# A nanobody against a helical face of an anti-sigma B factor antagonist

This site on a gammaproteobacterial anti-sigma B factor antagonist mixes nonpolar helical surface with charged side chains. A binder has to cover the greasy parts without stripping water from a charge and leaving it unpaired.

Target sequence: MASDVTFRIEGDTLHLAGVLDRDAVTELWPQLVRGLGPLRQLDLQTVERIDSAGLALVSELAARLRAQGGGNVTGTPAGLQELCAAYRLSPTLDFNASSAGS

Starting nanobody: EVQLVESGGGVVQPGRSLRLSCAASGFTFIAYNMHWVRQAPGKGLEWIGNIGFFGSTNYNPSLKSLVTISRDDSTNTLYLQMNSLRAEDTAIYYCARGSPFDASGGPENYGDLSWGKGTLVTVSS

The structures and outcomes here all come from computation, with nothing measured at the bench. Numbering runs sequentially along each chain and follows no antibody scheme.

In the starting model, the nanobody's first binding loop, CDR1, lies against the target's helix around Ala56 and Glu60. CDR2 reaches toward target Arg22, and CDR3 toward target Trp29. Each variant is compared with its parent, the best nanobody so far.

## The CDR2 edge and outer CDR3

Changing Phe54 to Leu in CDR2 is predicted to improve binding. The phenylalanine rests against target Arg22, while leucine keeps that contact and also reaches target Ala53. A branched side chain may settle between them more easily than a flat ring. Leu54 is carried forward.

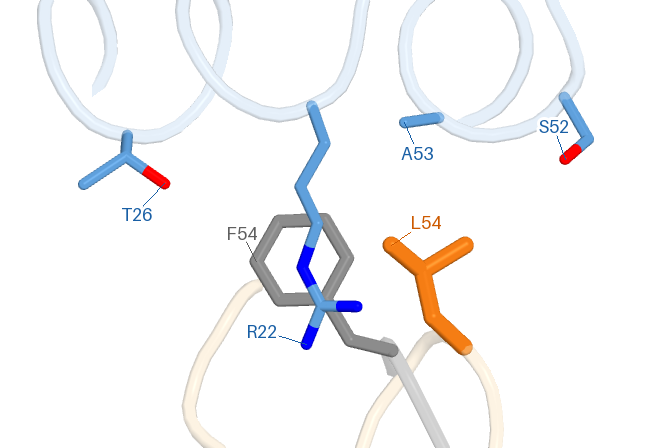
Phe54 to Leu, with the old side chain gray, the new one orange, and target Arg22, Thr26, Ser52 and Ala53 blue. The close-ups each come from a single predicted structure, whose polar contacts are dashed; the text counts only contacts that most of the models share.

Ala103 to Glu and Gly106 to Glu, made together in CDR3, are predicted to be beneficial. Neither position touches the target consistently, before or after. Elsewhere, binder Ile30 recovers its starting contact with target Leu55, and binder Ser74 meets target Tyr87. The effect may be indirect, and neither substitution can be credited alone. Both join the parent.

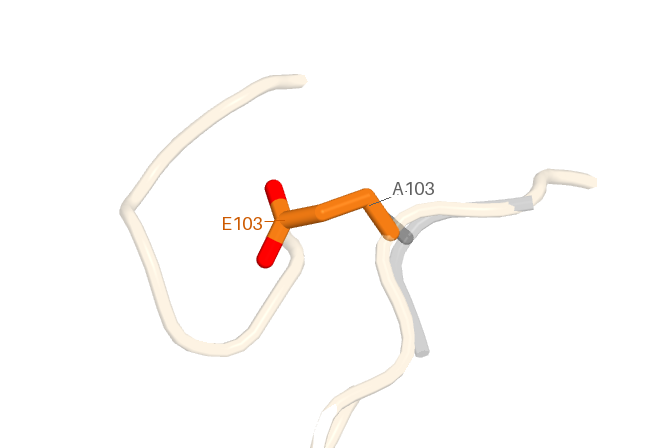
Ala103 to Glu, with no target residue near enough to draw.

## The helical face and its borders

Pairing Phe27 to Gln in CDR1 with Phe101 to His in CDR3 is predicted to impair binding severely. The model no longer places the nanobody reliably. Phe27 has no stable target contact, but Phe101 sits among target Val25, Trp29, Ala56, Leu57 and Glu60. Histidine may be too polar for that largely hydrophobic patch, or losing Phe27 may unsettle CDR1.

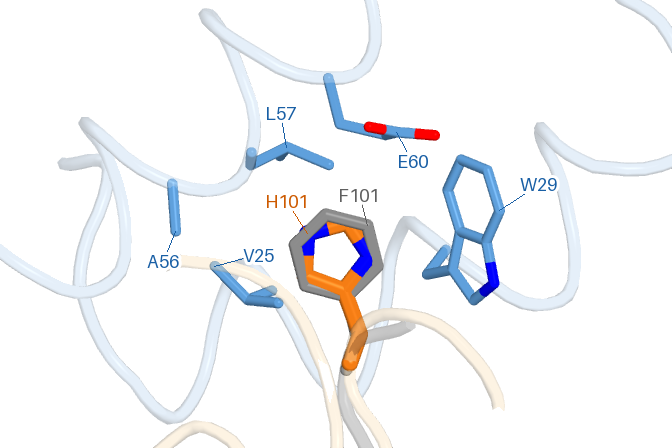
Phe101 to His, overlaid on the parent's pose, with target Val25, Trp29, Ala56, Leu57 and Glu60.

In CDR1, Thr28 to Val with Ala31 to Val is predicted to be strongly deleterious, and no convincing complex emerges. The parent's Thr28 touches target Ser59 and hydrogen-bonds to target Glu60, while its Ala31 faces target Ala56. Valine lacks threonine's hydroxyl and is bulkier than alanine, so a lost bond, crowding or both could be responsible.

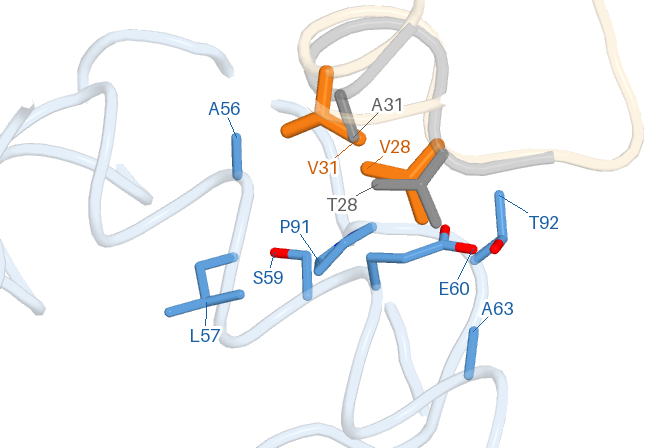
Thr28 to Val and Ala31 to Val on the parent's pose, near target Ala56, Ser59 and Glu60.

A large predicted impairment follows from Leu54 to Arg in CDR2, which leaves the binding mode uncertain. Leucine lies against target Arg22 and Ala53, so arginine would probably replace a nonpolar contact with repulsion between positive charges.

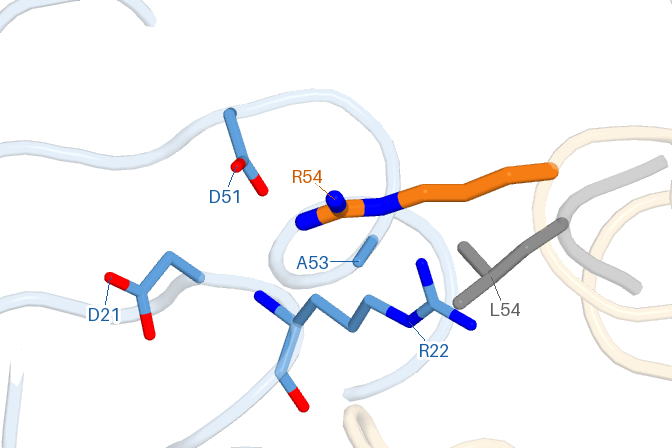
Leu54 to Arg on the parent's pose, with target Asp21, Arg22, Asp51 and Ala53.

Next door, Phe53 to Asp is predicted to impair binding greatly. The ring covers target Val25, Ala53 and Ala56, and the variant has no dependable docking. Aspartate would cover less of that surface and probably bury a charge where no side chain can balance it.

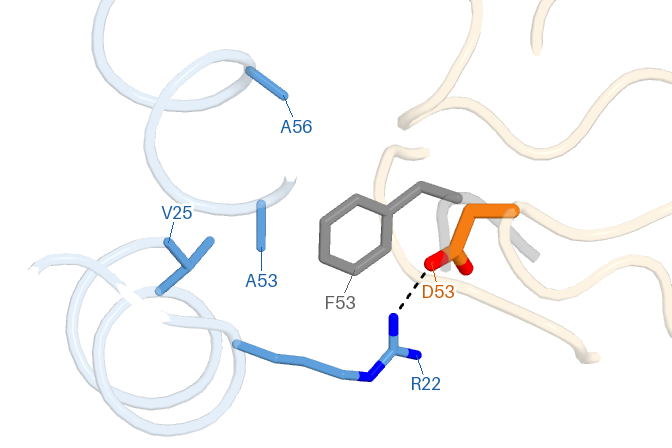
Phe53 to Asp, with target Arg22, Val25, Ala53 and Ala56.

The variant combining Thr28 to Leu and Leu54 to Pro is predicted to be highly deleterious. Its placement is unresolved, so only the old contacts guide us. Leucine cannot reproduce threonine's hydrogen bond to target Glu60, and proline may distort CDR2 beside target Arg22 and Ala53.

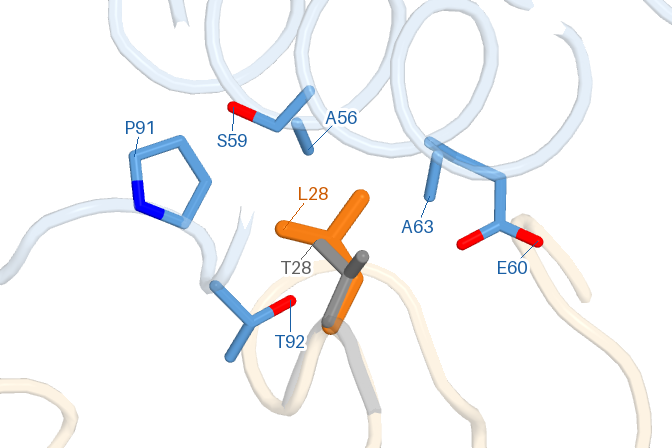
Thr28 to Leu on the parent's pose, near target Ser59, Glu60 and Ala63.

For Pro100 to Gln in CDR3, the prediction is sharply impaired binding, with no trustworthy pose. Proline lies against target Trp29 and also restricts its own backbone. Flexible, polar glutamine plausibly gives up both the ring packing and the loop's shape.

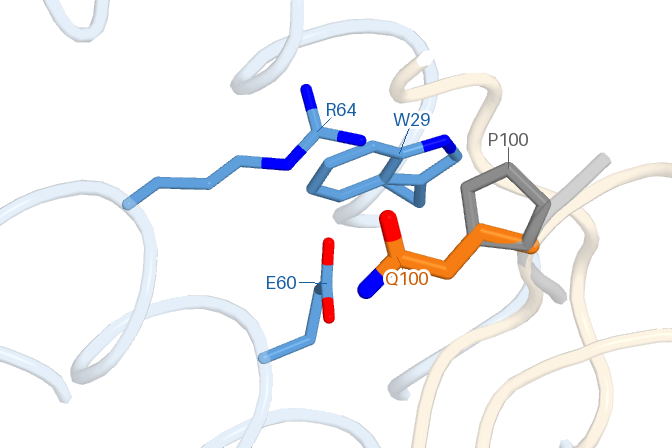
Pro100 to Gln on the parent's pose, with target Trp29, Glu60 and Arg64.

## CDR1 and the CDR3 patch

Together, Ala31 to Tyr and Phe101 to Tyr are predicted to impair binding badly, and the complex is poorly defined. Both original residues touch target Ala56. Tyr31 may simply not fit, while Tyr101 would bring a hydroxyl into mostly nonpolar surroundings.

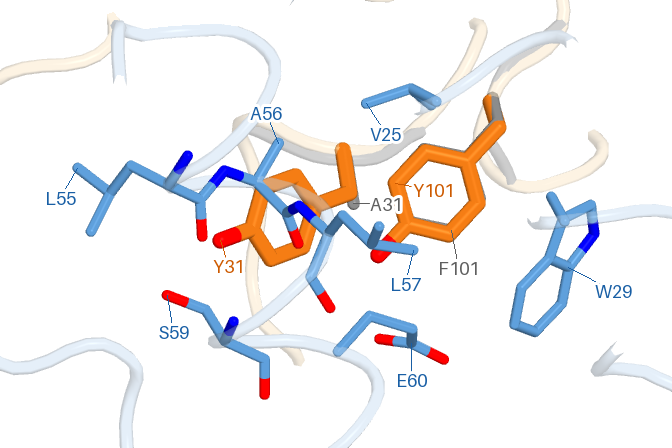
Ala31 to Tyr and Phe101 to Tyr on the parent's pose, near target Val25, Trp29, Ala56 and Glu60.

Thr28 to Arg with Phe101 to Met is predicted to be severely deleterious. No reliable arrangement shows the new contacts. Arginine may be too long for threonine's place beside target Ser59 and Glu60, while methionine removes an aromatic ring from beside target Trp29. This pair alone cannot separate those explanations.

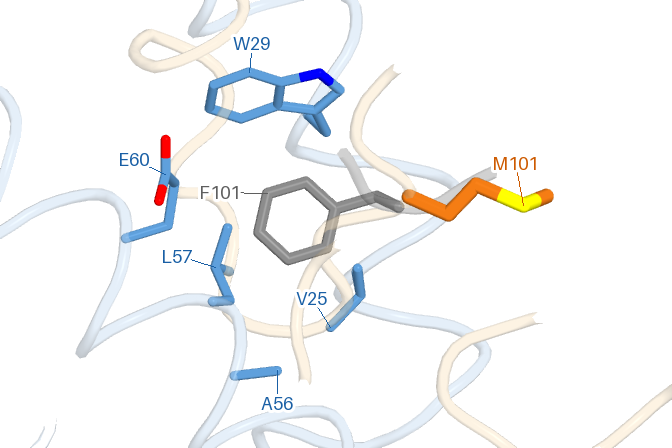
Phe101 to Met on the parent's pose, with target Val25, Trp29, Ala56, Leu57 and Glu60.

Phe101 to Met with Gly111 to Asp, both in CDR3, is predicted to improve binding. Methionine retains the ring's contacts with target Val25, Trp29, Ala56, Leu57 and Glu60, perhaps because a flexible nonpolar chain can mould itself to them. Position 111 has no persistent target contact in either form, and binder Ser74 leaves target Tyr87. The gain cannot be apportioned, but tolerance of Met101 implicates Arg28 in the preceding variant. Met101 and Asp111 both enter the parent.

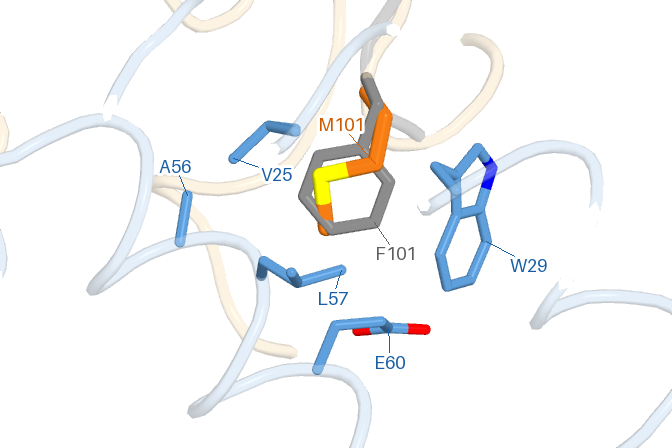
Phe101 to Met among target Val25, Trp29, Ala56, Leu57 and Glu60.

Combining Ile30 to Phe in CDR1 with Met101 to Phe is predicted to impair binding. Position 101 keeps the same partners. Phe30 retains isoleucine's contacts with target Leu55, Ala56 and Tyr87 and adds target Ser59 and Leu89. Binder Tyr32 gains a hydrogen bond to target Arg64, but binder Phe53 loses target Val25, suggesting that the extra contacts come with a less favorable seating.

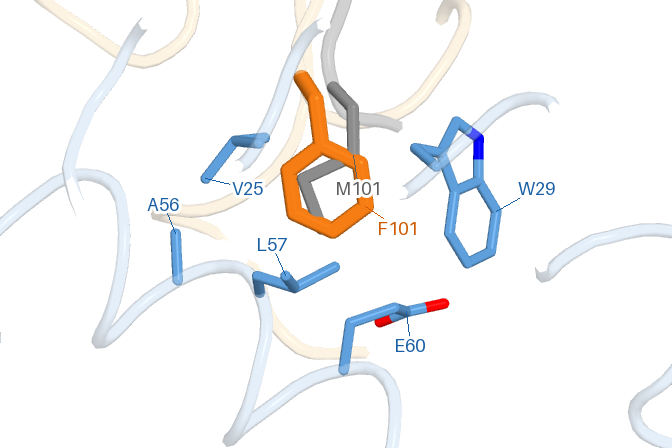
Met101 to Phe, with target Val25, Trp29, Ala56, Leu57 and Glu60.

When Thr28 to Ile accompanies Met101 to Phe, the pair is predicted to be strongly deleterious. Ile28 touches target Ala56, Ser59 and Leu89 but loses the hydrogen bond to target Glu60. Since Phe101 keeps methionine's contacts and is present in earlier parents, the missing hydroxyl is the likelier cause.

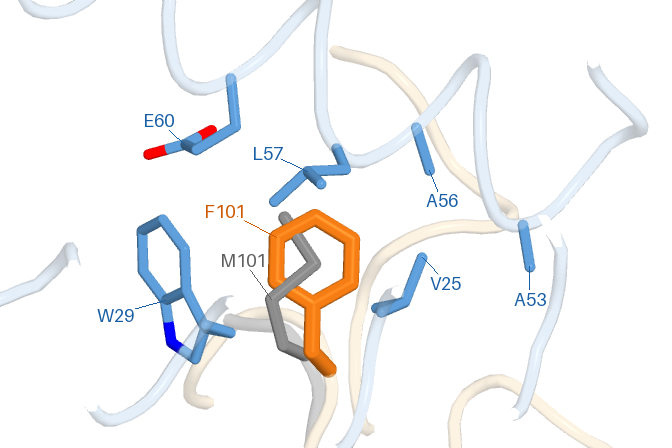
Met101 to Phe beside target Val25, Trp29, Ala53, Ala56, Leu57 and Glu60.

On its own, Ile30 to Phe is predicted to be deleterious. The ring again adds target Ser59 and Leu89, and binder Phe53 again loses target Val25, while binder Ser74 picks up target Arg88. This isolates a cost of Phe30, whose bulk may shift CDR2 on the target.

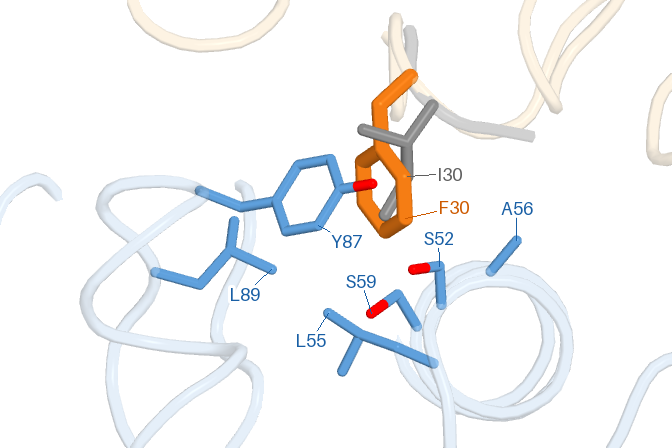
Ile30 to Phe, with target Leu55, Ala56, Ser59, Tyr87 and Leu89.

Ile30 to Phe plus Ala31 to Val is predicted to impair binding heavily. Phe30 makes the same contacts as before, and binder Phe53 again parts from target Val25. Val31 extends beyond target Ala56 to Glu60, while binder Thr28 loses both target Ser59 and its bond to Glu60. Compared with Phe30 alone, this suggests that extra bulk at position 31 displaces the threonine.

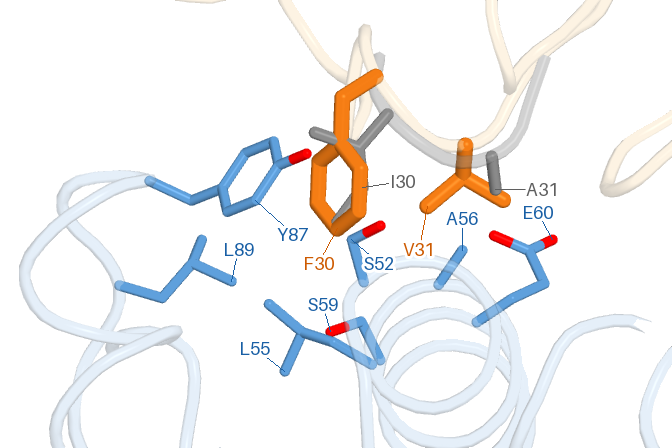
Ile30 to Phe and Ala31 to Val near target Leu55, Ala56, Ser59, Glu60 and Tyr87.

## Around the target's Glu60 and Tyr87

Replacing Pro100 with Leu is predicted to be very deleterious. Leucine still touches target Trp29 and now reaches target Glu60, while binder Tyr32 loses both its packing and its hydrogen bond there. The carboxylate apparently trades a polar partner for a greasy neighbor.

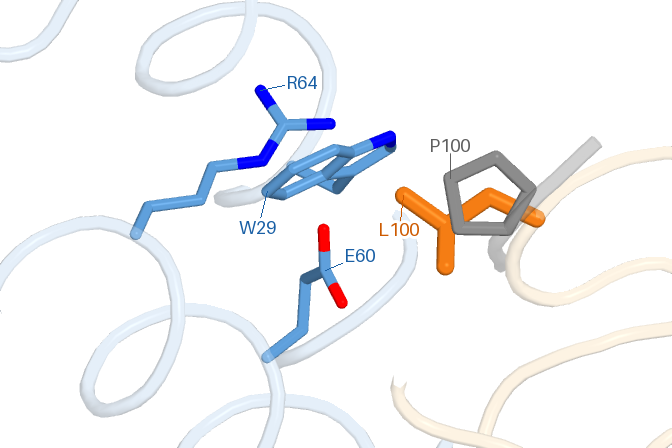
Pro100 to Leu, with target Trp29, Glu60 and Arg64.

With Ile30 to Arg and Met101 to Phe, predicted binding is greatly impaired and the nanobody has no settled position. Isoleucine's partners, target Leu55, Ala56 and Tyr87, offer little to a long, charged side chain. Arg30 is the stronger suspect, since phenylalanine fills the patch beside target Trp29 in other variants.

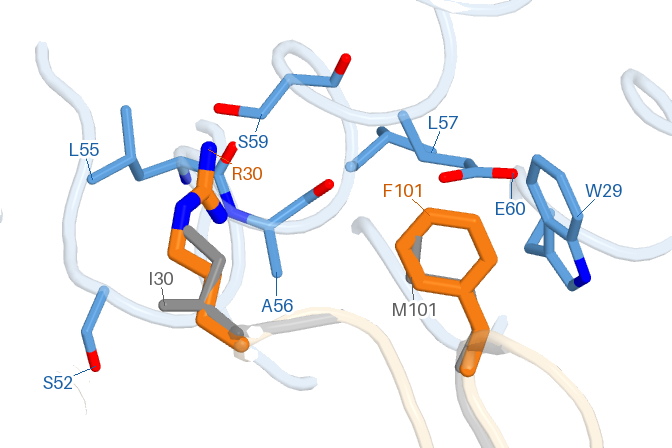
Ile30 to Arg and Met101 to Phe on the parent's pose, near target Trp29, Leu55, Ala56 and Glu60.

Tyr32 to Ser in CDR1 with Leu54 to Gln in CDR2 is predicted to impair binding severely, leaving the docking in doubt. Serine is probably too short to replace tyrosine at target Glu60, and glutamine puts an amide where leucine meets target Arg22 and Ala53. Either could account for the loss.

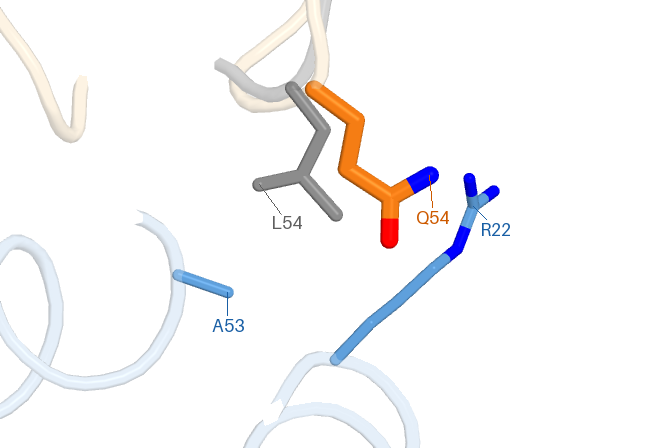
Leu54 to Gln on the parent's pose, with target Arg22 and Ala53.

## The interface as a whole

The best design carries Phe54 to Leu, Phe101 to Met, Ala103 to Glu, Gly106 to Glu and Gly111 to Asp. It is predicted to bind far better than the start, and its interface is modelled with confidence.

Final sequence: EVQLVESGGGVVQPGRSLRLSCAASGFTFIAYNMHWVRQAPGKGLEWIGNIGFLGSTNYNPSLKSLVTISRDDSTNTLYLQMNSLRAEDTAIYYCARGSPMDESGEPENYDDLSWGKGTLVTVSS

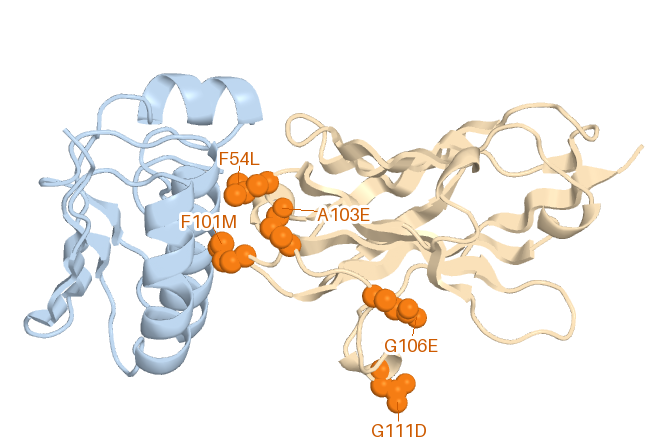
The final complex, with the target pale blue, the nanobody pale orange, and side chains that differ from the start as orange spheres.

The predictions favor closely fitted nonpolar side chains over the target's helices. Binder Met101 fills the patch formed by target Val25, Trp29, Ala56 and Leu57, where phenylalanine also fits. Around it, the nanobody sets Pro100 against target Trp29, Phe53 over target Val25 and Ala56, and Leu54 against target Arg22 and Ala53. Binder Ile30 covers target Leu55 and, with framework Asp73, target Tyr87.

They also favor hydroxyl partners for target Glu60, supplied by binder Thr28 and Tyr32, with a small Ala31 leaving them room. Acidic residues at binder positions 103, 106 and 111 accompany predicted gains, although direct contacts do not explain why.

The models argue against charge at binder position 53, arginine at 54 and probably at 30, extra bulk at 30 or 31, and glutamine or leucine in place of Pro100. Touching more of this target is not enough for better predicted binding, particularly when it costs target Glu60 a hydrogen bond.